A nanobody against prefoldin subunit 4, edit by edit

The target is prefoldin subunit 4 from Dikarya, possibly a single domain of it, and the binder is a nanobody; each chain is numbered sequentially.

Target sequence: MLSKRMLSREEEAQIGEEKEKEKEDLEEISAELELADEDDKVPYRIGDSFFSLPVSEVQELLSSSVERINGNVESLGEKLSGLRDEMRELKAALYGRFGRSINLEA
Starting nanobody, the first current lead: EVQLVESGGGLVQPGGSLRLSCVGSGRTFIFYNVGWYRQAPGQEPEFLARITITETITYADSVKGRFTISRDLAKSTVYLQMDYLKPEDTAVYYCNANLTLRGNEAWGQGTQVTVSS

Co-folded model of the target and the binder:
């Protein structure tokens, strides 16, 4: 908990929008590849290199990337929700002991 | 989101050559169909060449044999090599990237090519 960095509302929104856009882009690419023959070759980046792979293999790689993005978004959301809950509980505990003389803002 | 920047235009004499570059940004750019178009003042845009995700290349009849489209994946760049340029090739040249099914489309800002003595 102490080593975790809190995200601002703007950073949280930006991360979510970027991951959702990335997912949409990958799904649109997967749809585009449905127009090609499964044995045609398509360049795909792995690490710093490009490989000429059959459409069918690239489709599997894209699907795996979408599943990973979905899991990452869900995991990040759970972590942020947990951090917000912890802050809410801490604020409530402090206000309960010290009353309104404590400013927990910023 | 894919963004495109063209470069390589300029002034060249008839019979000369130029190579245009279209640098694409975004992690999915290499999957887009990329094409070159041109537009002279007062005219409709004209398709010139396209390279698809499966590297199928198409040329307009007006430039076939003189223009060559190619791609450098590591640089995220699509090129248009233009040889034996004529005054009629004078125009603003645009790079376009699109996906067929969803109509996702990006255009560059354009680069001026002028062929004149």
């Amino acid at each position: 908990m102490l080593s975790k960095r809190m995200l601002s509302r703007e950073e949280e929104a930006q991360i979510g929008e970027e991951k959702e856009k990335e997912k949409e882009d990958l799904e649109e690419i997967s749809a585009e590849l449905e127009l090609a023959d499964e044995d045609d070759k398509v360049p795909y980046r792995i690490g710093d290199s490009f490989f000429s792979l059959p459409v069918s293999e690239v489709q599997e790689l894209l699907s795996s990337s979408v599943e990973r993005i979905n899991g990452n978004v869900e995991s990040l959301g759970e972590k942020l929700s947990g951090l917000r809950d912890e802050m809410r509980e801490l604020k409530a505990a402090l206000y309960g002991r010290f009353g309104r003389s404590i400013n927990l803002e910023a | 989101e894919v963004q495109l920047v063209e470069s390589g235009g300029g002034l060249v004499q008839p019979g000369g050559s130029l190579r245009l570059s279209c640098v694409g940004s975004g992690r999915t750019f290499i999957f887009y169909n990329v094409g070159w178009y041109r537009q002279a003042p007062g005219q409709e845009p004209e398709f010139l060449a396209r390279i698809t995700i499966t590297e199928t290349i198409t040329y307009a009849d007006s430039v076939k044999g003189r223009f060559t489209i190619s791609r450098d994946l590591a640089k995220s760049t699509v090129y248009l090599q233009m040889d034996y340029l004529k005054p009629e090739d004078t125009a603003v040249y645009y790079c376009n990237a699109n996906l067929t099914l969803r109509g996702n489309e990006a255009w560059g800002q354009g680069t001026q090519v002028t062929v004149s003595s």

Every structure and every change in binding described here was computed by a structure prediction model, from its confidence in each mutant's interface, and none was measured.

1. The first mutant carried p.Phe31Val and p.Arg102Glu. Compared with the current lead, the pair was predicted to reduce affinity for the target, so the starting design stayed. Phe31, in CDR1, had packed against the target's Ile29, Val42 and Tyr44, and Arg102, in CDR3, against its Glu28. The mutant's pose was too uncertain to show what replaced these contacts. One plausible reason is that Glu102 set a negative charge near the target's Glu28.

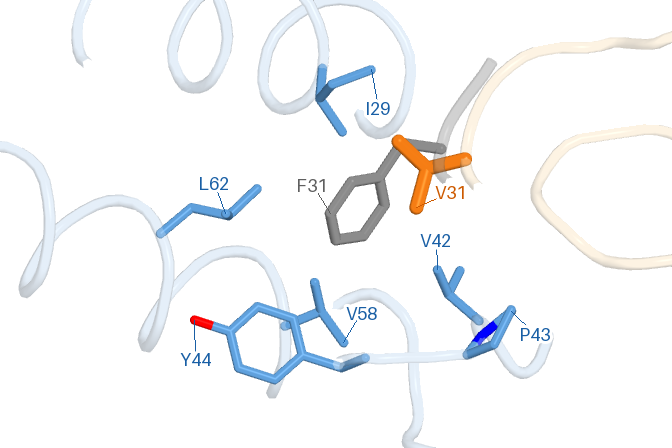
p.Phe31Val, with the old side chain in gray, the new one in orange and target residues, including Ile29, Val42 and Tyr44, in blue. In every panel, a dashed line is a polar contact in that particular model; the text follows the consensus of the predictions, so the two can differ.

2. The next mutant combined p.Ile53Val and p.Arg102Val. The model suggested that they may render the binder more potent than the current lead, and both were carried forward. In CDR2, Ile53 had packed on the target's Leu33 and Val42; Val53 kept only Val42. In CDR3, Val102 still packed on Glu28, as Arg102 had. Nearby, Ile30 gained the target's Pro43, while Thr28 lost Asp25 and Phe31 lost Val42. These contacts do not explain the predicted gain.

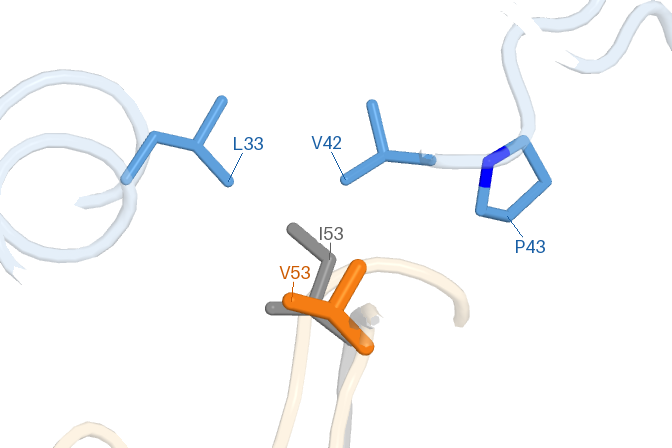
p.Ile53Val beside the target's Leu33, Val42 and Pro43.

3. p.Leu99Gln and p.Val102Ile came next, both in CDR3. If they went ahead, the prediction was that the current lead would be by far the better binder, so it was kept. Leu99 had packed on the target's Glu28, Ile29 and Glu32, and Val102 on Glu28. No reliable pose emerged for the mutant, so its new contacts are unknown. Polar glutamine may be a poor substitute for greasy leucine beside Ile29, but the two edits were not separated.

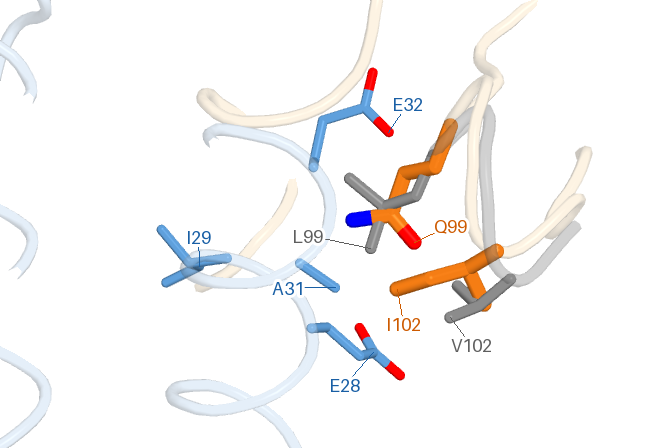
p.Leu99Gln and p.Val102Ile near the target's Glu28, Ile29, Ala31 and Glu32.

4. This mutant took on four edits: p.Thr28Tyr, p.Ile30Thr, p.Glu55Arg and p.Asn104Lys. With them, its engagement with the target was predicted to be enhanced, and all four joined the current lead. In CDR1, Thr28 had packed only on the target's Ile29; Tyr28 also packed on Glu22, Asp25 and Leu26 and hydrogen-bonded to Glu22. Thr30 kept Phe50 but lost Pro43. In CDR2, Glu55 had no steady contact, and Arg55 made only a marginal one with Pro43. In CDR3, Asn104's hydrogen bond to Glu28 gave way to Lys104's salt bridges with Asp25 and Glu28. Phe31 now also reached Val42 and Val58, and Val53 exchanged Val42 for Leu33. Positive lysine plausibly suits this acidic patch, though no single edit can take the credit.

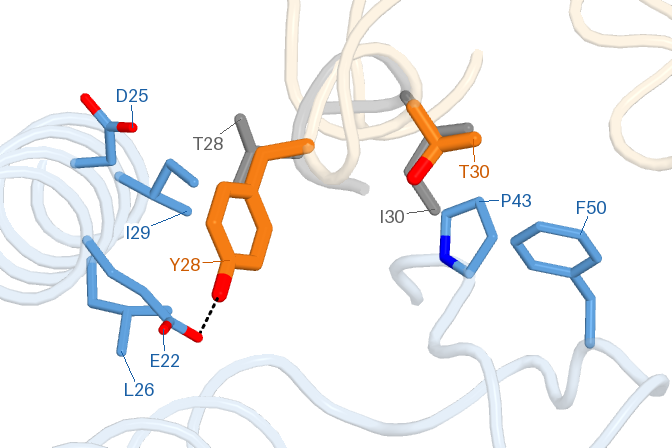
p.Thr28Tyr and p.Ile30Thr, with the target's Glu22, Asp25, Leu26, Ile29, Pro43 and Phe50.

5. Entry for p.Arg27Asn and p.Tyr28Met, both in CDR1: relative to the current lead, predicted binding deteriorated sharply, and neither edit was kept. Arg27 had made a slight contact with the target's Glu22; Asn27 made none that held. Met28 still packed on Leu26 and Ile29 but lost Asp25 and all contact with Glu22. Tyr32 and Leu99 gained Ile29, while Val53 lost Leu33. A likely factor is that methionine cannot replace tyrosine's hydrogen bond.

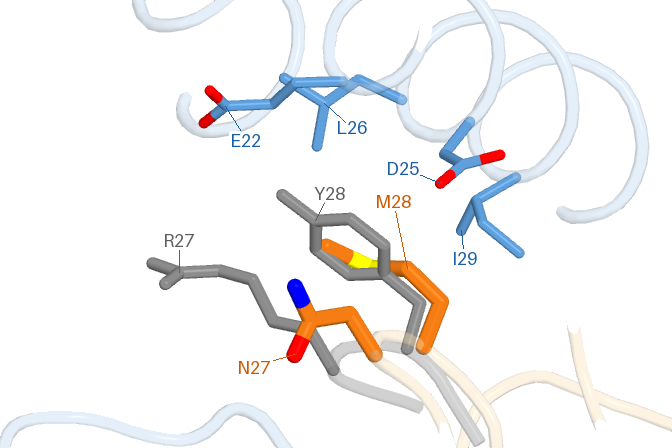
p.Arg27Asn and p.Tyr28Met around the target's Glu22, Asp25, Leu26 and Ile29.

6. p.Tyr28Phe and p.Thr100Trp, compared with the current lead, were predicted to reduce affinity for the target, and the lead stood. Phe28 packed on the same target residues as Tyr28, namely Glu22, Asp25, Leu26 and Ile29, but lost the hydrogen bond to Glu22. In CDR3, Trp100 kept the backbone hydrogen bond to Glu32 but lost Thr100's side-chain bond to Glu32 and its packing on Leu35. Tryptophan's bulk may suit this spot poorly; the edits' shares in the outcome remain unresolved.

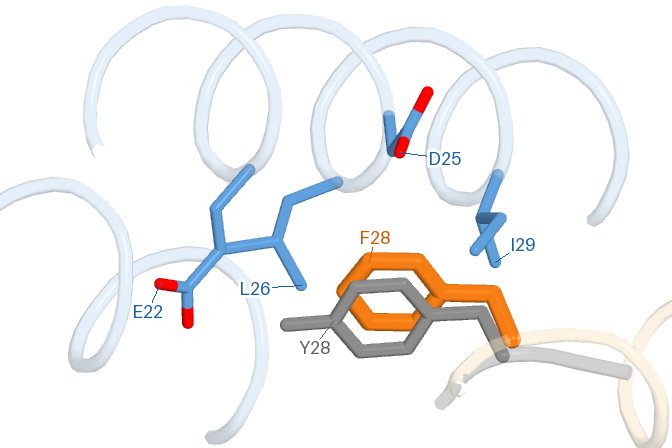
p.Tyr28Phe with the target's Glu22, Asp25, Leu26 and Ile29.

7. The edits here were p.Asn33His in CDR1 and p.Thr54Glu in CDR2. The prediction was that they may render the binder less potent than the current lead, which was retained. His33 preserved Asn33's hydrogen bond to the target's Glu32. Glu54 kept Thr54's packing on Asp40 and added Ala36, but brought its negative charge close to that of Asp40. That repulsion is a reasonable suspect. Other contacts shifted too: Phe31 lost Val42, and Thr100 lost its side-chain bond to Glu32.

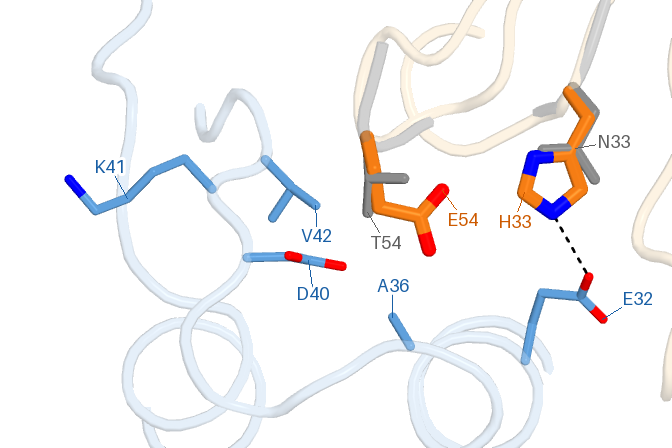
p.Asn33His and p.Thr54Glu, with the target's Glu32, Ala36, Asp40, Lys41 and Val42.

8. p.Phe31Tyr in CDR1 was paired with p.Leu99Gly in CDR3. Had they gone ahead, the current lead was predicted to be much the better binder, and it remained in place. Phe31 had packed on the target's Ile29, Val42, Tyr44 and Val58, and Leu99 on Glu28 and Glu32. The modelled pose was too doubtful to show the new contacts. Glycine has no side chain with which to replace leucine's packing, which may account for part of the loss.

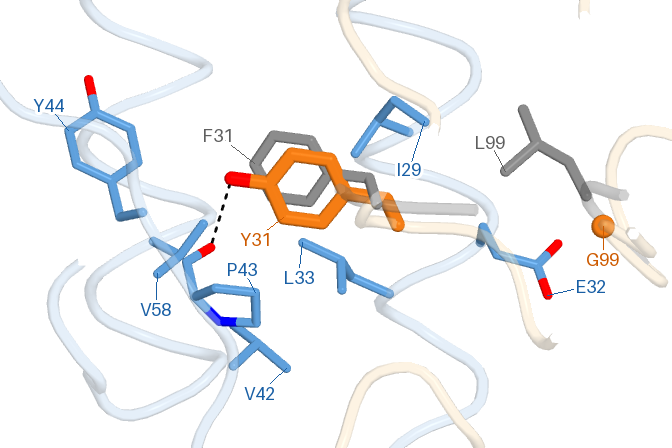
p.Phe31Tyr and p.Leu99Gly near target residues including Ile29, Glu32, Val42 and Tyr44.

9. Two CDR1 edits followed, p.Tyr28His and p.Phe31Gly. If the binder took them on, its engagement with the target was predicted to be severely impaired, so they were dropped. At stake were Tyr28's contacts with the target's Glu22, Asp25, Leu26 and Ile29, and Phe31's with Ile29, Val42, Tyr44 and Val58. What the mutant does instead cannot be read from its uncertain pose. Removing the whole aromatic side chain at position 31 is a likely contributor.

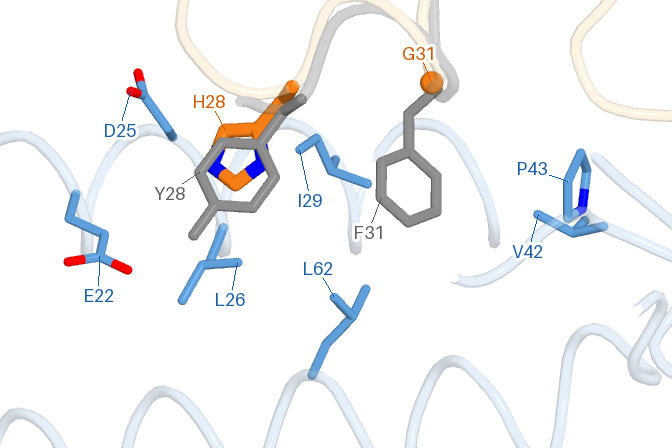
p.Tyr28His and p.Phe31Gly laid onto the earlier design's pose, with target residues including Glu22, Asp25, Ile29 and Val42.

10. Entry for p.Tyr28Glu, p.Val53Gly, p.Leu99Ala and p.Val102Lys: relative to the current lead, predicted binding deteriorated greatly, and the lead was unchanged. These positions had met the target at Glu22, Asp25, Leu26 and Ile29 (Tyr28), Leu33 (Val53), Glu28 and Glu32 (Leu99), and Glu28 (Val102). The new contacts could not be modelled with confidence. Glu28 of the binder would probably be repelled by the target's Glu22 and Asp25, but four simultaneous edits leave the cause open.

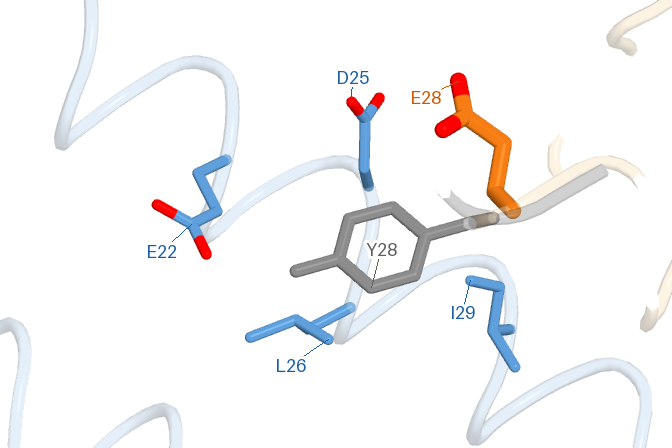
p.Tyr28Glu laid onto the earlier design's pose, with the target's Glu22, Asp25, Leu26 and Ile29.

11. p.Val53Ile and p.Lys104Ser, compared with the current lead, were predicted to reduce affinity for the target, and were set aside. In CDR2, Ile53 packed on the target's Val42 instead of Leu33. In CDR3, Ser104 grazed Glu28 where Lys104 had formed salt bridges with Asp25 and Glu28. Phe31 also lost Val42. Serine's lack of charge may well be the costlier change, although the pair was tested only together.

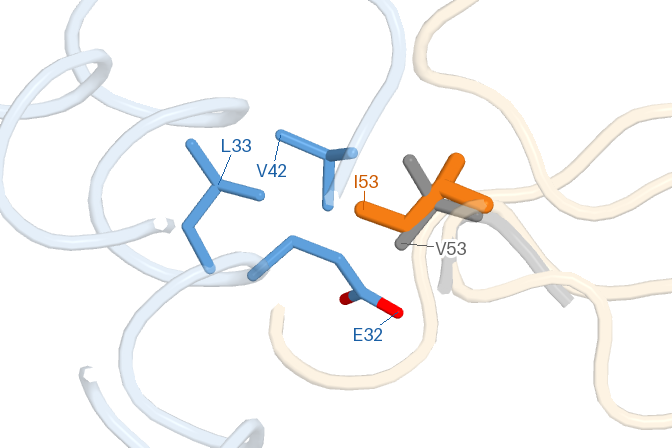
p.Val53Ile beside the target's Glu32, Leu33 and Val42.

12. This mutant had p.Phe31Tyr and p.Lys104His. By prediction, they may render the binder less potent than the current lead, which was carried on. Tyr31 packed on the target's Ile29 and its side chain hydrogen-bonded to the backbone of Pro43, but Phe31's packing on Val42, Tyr44 and Val58 was gone. His104 held no steady contact in place of Lys104's salt bridges, and Val53 moved from Leu33 to Val42. The new hydrogen bond apparently did not make up for the lost contacts.

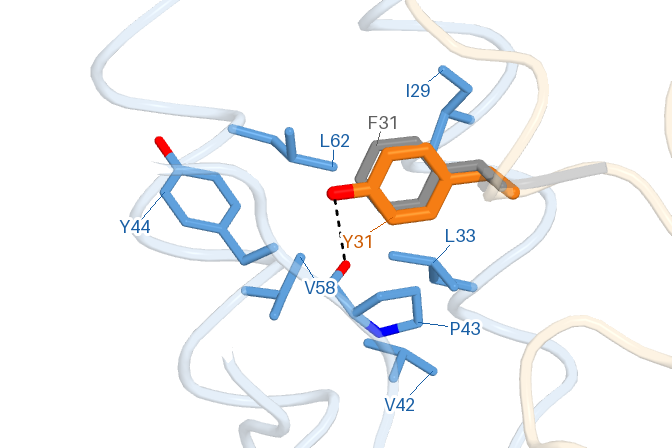
p.Phe31Tyr among target residues including Ile29, Val42, Pro43, Tyr44 and Val58.

13. Four edits arrived together: p.Arg27Phe, p.Tyr28His, p.Leu101Glu and p.Lys104Phe. If they went ahead, the current lead was predicted to be far the better binder, and it was not replaced. Arg27 had only brushed the target's Glu22, but Tyr28 and Lys104 held their acidic partners, and Leu101 packed on Ala31 and Leu35 with a backbone hydrogen bond to Glu32. The mutant's own contacts are unknown for want of a trustworthy pose. Glu101 would add negative charge to an already acidic area, a plausible part of the problem.

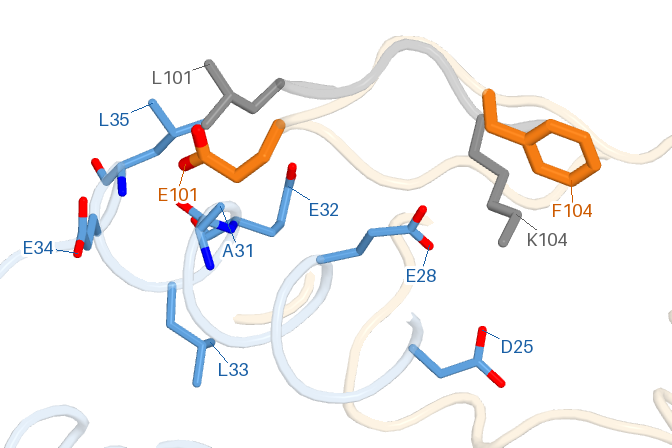
p.Leu101Glu and p.Lys104Phe laid onto the earlier design's pose, with target residues including Asp25, Glu28, Glu32 and Glu34.

14. The edits were p.Tyr28Ile, p.Phe31Glu, p.Val53Ile and p.Val102Leu. With them, engagement with the target was predicted to be heavily impaired, and the current lead survived. Tyr28 and Phe31 had supplied broad CDR1 packing, Val53 had touched the target's Leu33, and Val102 its Glu28. No dependable pose shows their replacements. A charged glutamate is an unlikely stand-in for Phe31 beside Ile29 and Val42, though the other edits may also have contributed.

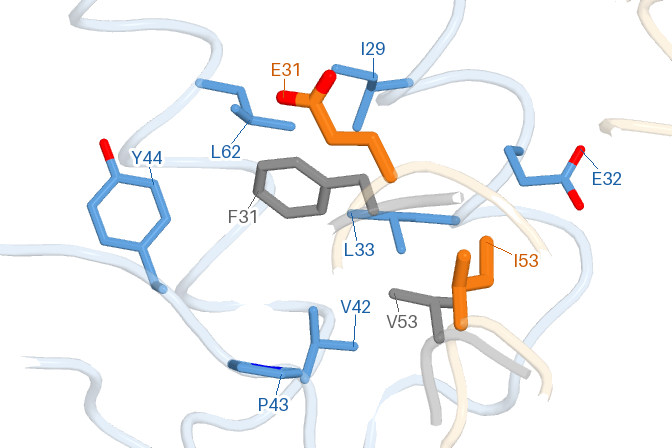
p.Phe31Glu and p.Val53Ile laid onto the earlier design's pose, with target residues including Ile29, Leu33, Val42 and Tyr44.

15. Entry for p.Val53Ile and p.Leu101Arg: relative to the current lead, predicted binding persisted essentially unchanged, and the lead was kept. Ile53 packed on the target's Leu33, just as Val53 had. Arg101 retained the packing on Ala31 and Leu35 and the backbone hydrogen bond to Glu32. Its side chain added a hydrogen bond to the backbone of Ala31 and a salt bridge with Glu34. The contacts do not show why these additions brought no predicted gain.

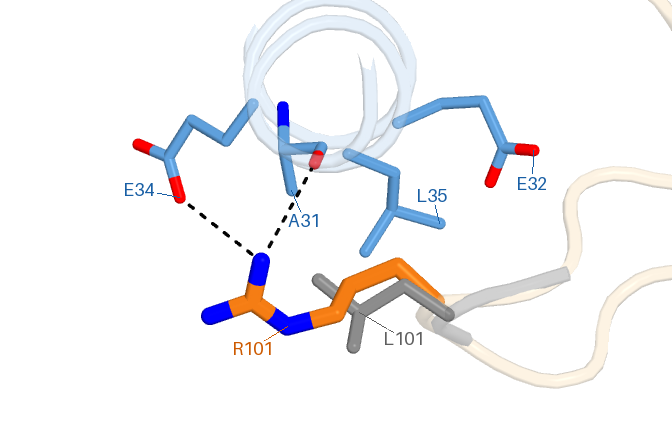
p.Leu101Arg with the target's Ala31, Glu32, Glu34 and Leu35.

16. p.Tyr28His, p.Leu99Met, p.Thr100Leu and p.Leu101Arg, compared with the current lead, were predicted to preserve affinity for the target, roughly matching it without displacing it. His28 kept the hydrogen bond to the target's Glu22 and the packing on Asp25 and Ile29, but not that on Leu26. Met99 kept Glu28 and Glu32 and added Ile29. Leu100 lost only the side-chain hydrogen bond to Glu32, and Arg101 again formed a salt bridge with Glu34. Gains and losses may have offset one another.

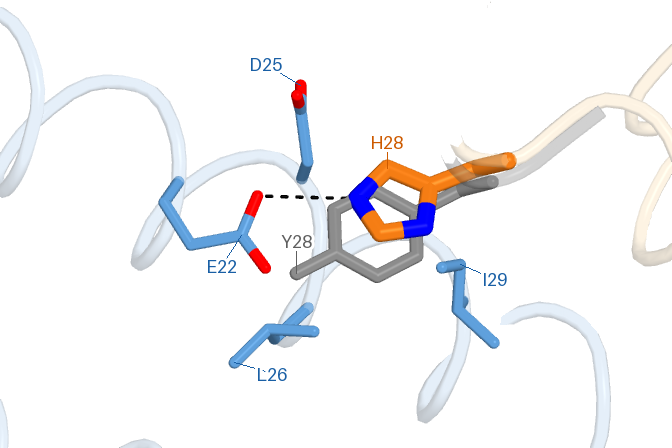
p.Tyr28His near the target's Glu22, Asp25, Leu26 and Ile29.

17. This mutant combined p.Tyr28Phe, p.Phe31Ile, p.Leu99Arg and p.Lys104Arg. They may, the model indicated, render the binder much less potent than the current lead, and none was adopted. The edits touched Tyr28 and Phe31 in CDR1, Leu99 on the target's Glu28 and Glu32, and Lys104 in its salt bridges with Asp25 and Glu28. The new contacts could not be placed reliably. Isoleucine is greasy but lacks phenylalanine's aromatic ring, which may matter; the contacts cannot settle it.

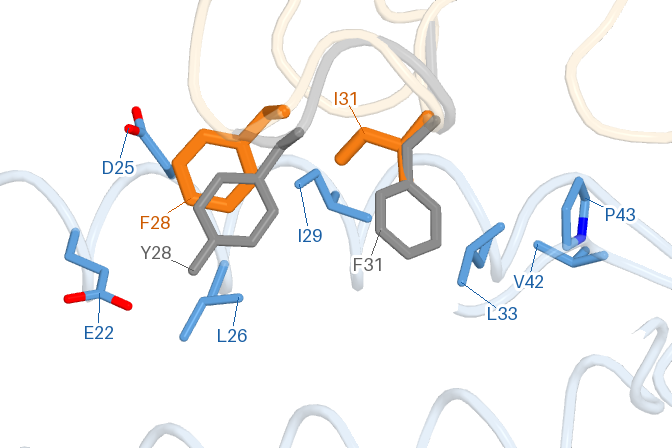
p.Tyr28Phe and p.Phe31Ile laid onto the earlier design's pose, with target residues including Glu22, Asp25, Ile29 and Val42.

18. The mutant carried p.Arg27Lys in CDR1 and p.Leu101Ala in CDR3. With these edits in place, the current lead was predicted to be outperformed, and both were carried forward. Lys27 formed a salt bridge with the target's Glu22, where Arg27 had made only slight contact. The smaller Ala101 still packed on Ala31 and Leu35 and kept its backbone hydrogen bond to Glu32, while Thr100 lost its side-chain bond to Glu32. The firmer charge pairing at position 27 may have helped, but the edits were not tested apart.

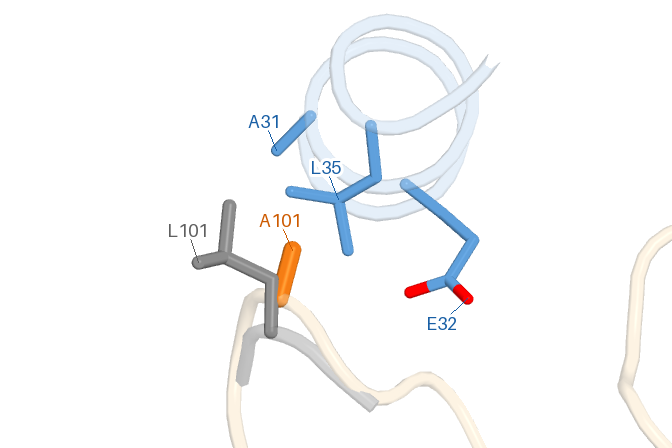
p.Leu101Ala beside the target's Ala31, Glu32 and Leu35.

That last mutant was the best overall, with predicted binding far stronger than the starting design's.

Final nanobody: EVQLVESGGGLVQPGGSLRLSCVGSGKYFTFYNVGWYRQAPGQEPEFLARITVTRTITYADSVKGRFTISRDLAKSTVYLQMDYLKPEDTAVYYCNANLTAVGKEAWGQGTQVTVSS

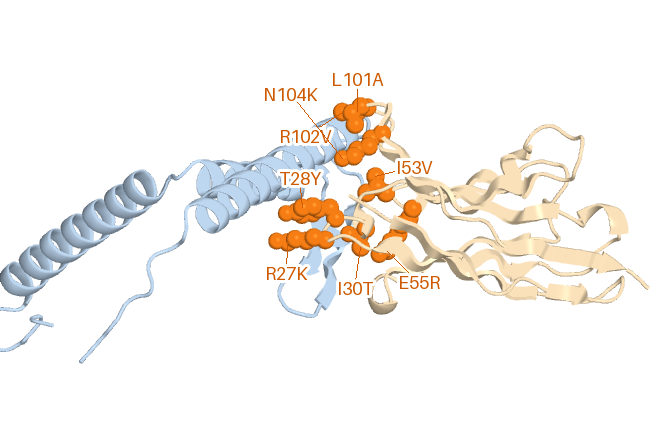
The whole final complex, with the target in pale blue, the binder in pale orange and the side chains that differ from the start as orange spheres.

What this target wants from a binder

The predictions favor a binder that pairs positive charge with the target's acidic helix and greasy side chains with its hydrophobic spots. In CDR1, lysine at 27 can pair with Glu22. Position 28 favors tyrosine, which both packs and hydrogen-bonds; histidine was tolerated in one combination but appeared in two poor ones. Position 31 favors phenylalanine, since every replacement tried there, even tyrosine, belonged to a weaker mutant, always alongside other edits.

In CDR2, position 53 suits a modest hydrophobic residue: valine served well, and isoleucine gave mixed results. In CDR3, position 99 favors a sizeable greasy residue, leucine or perhaps methionine. Lysine at 104 suits Asp25 and Glu28, and none of its replacements, arginine included, came in a mutant that held its ground. Valine is the best-supported choice at 102. Position 101 is more forgiving: leucine, alanine and arginine all kept the backbone hydrogen bond to Glu32.

Above all, the predictions advise against adding negative charge. Glutamate newly placed at 28, 31, 54, 101 or 102 always appeared in a weaker mutant, although never as the only edit. Stripping the side chain at 31 or 99 to glycine also looks unwise, with the same caveat.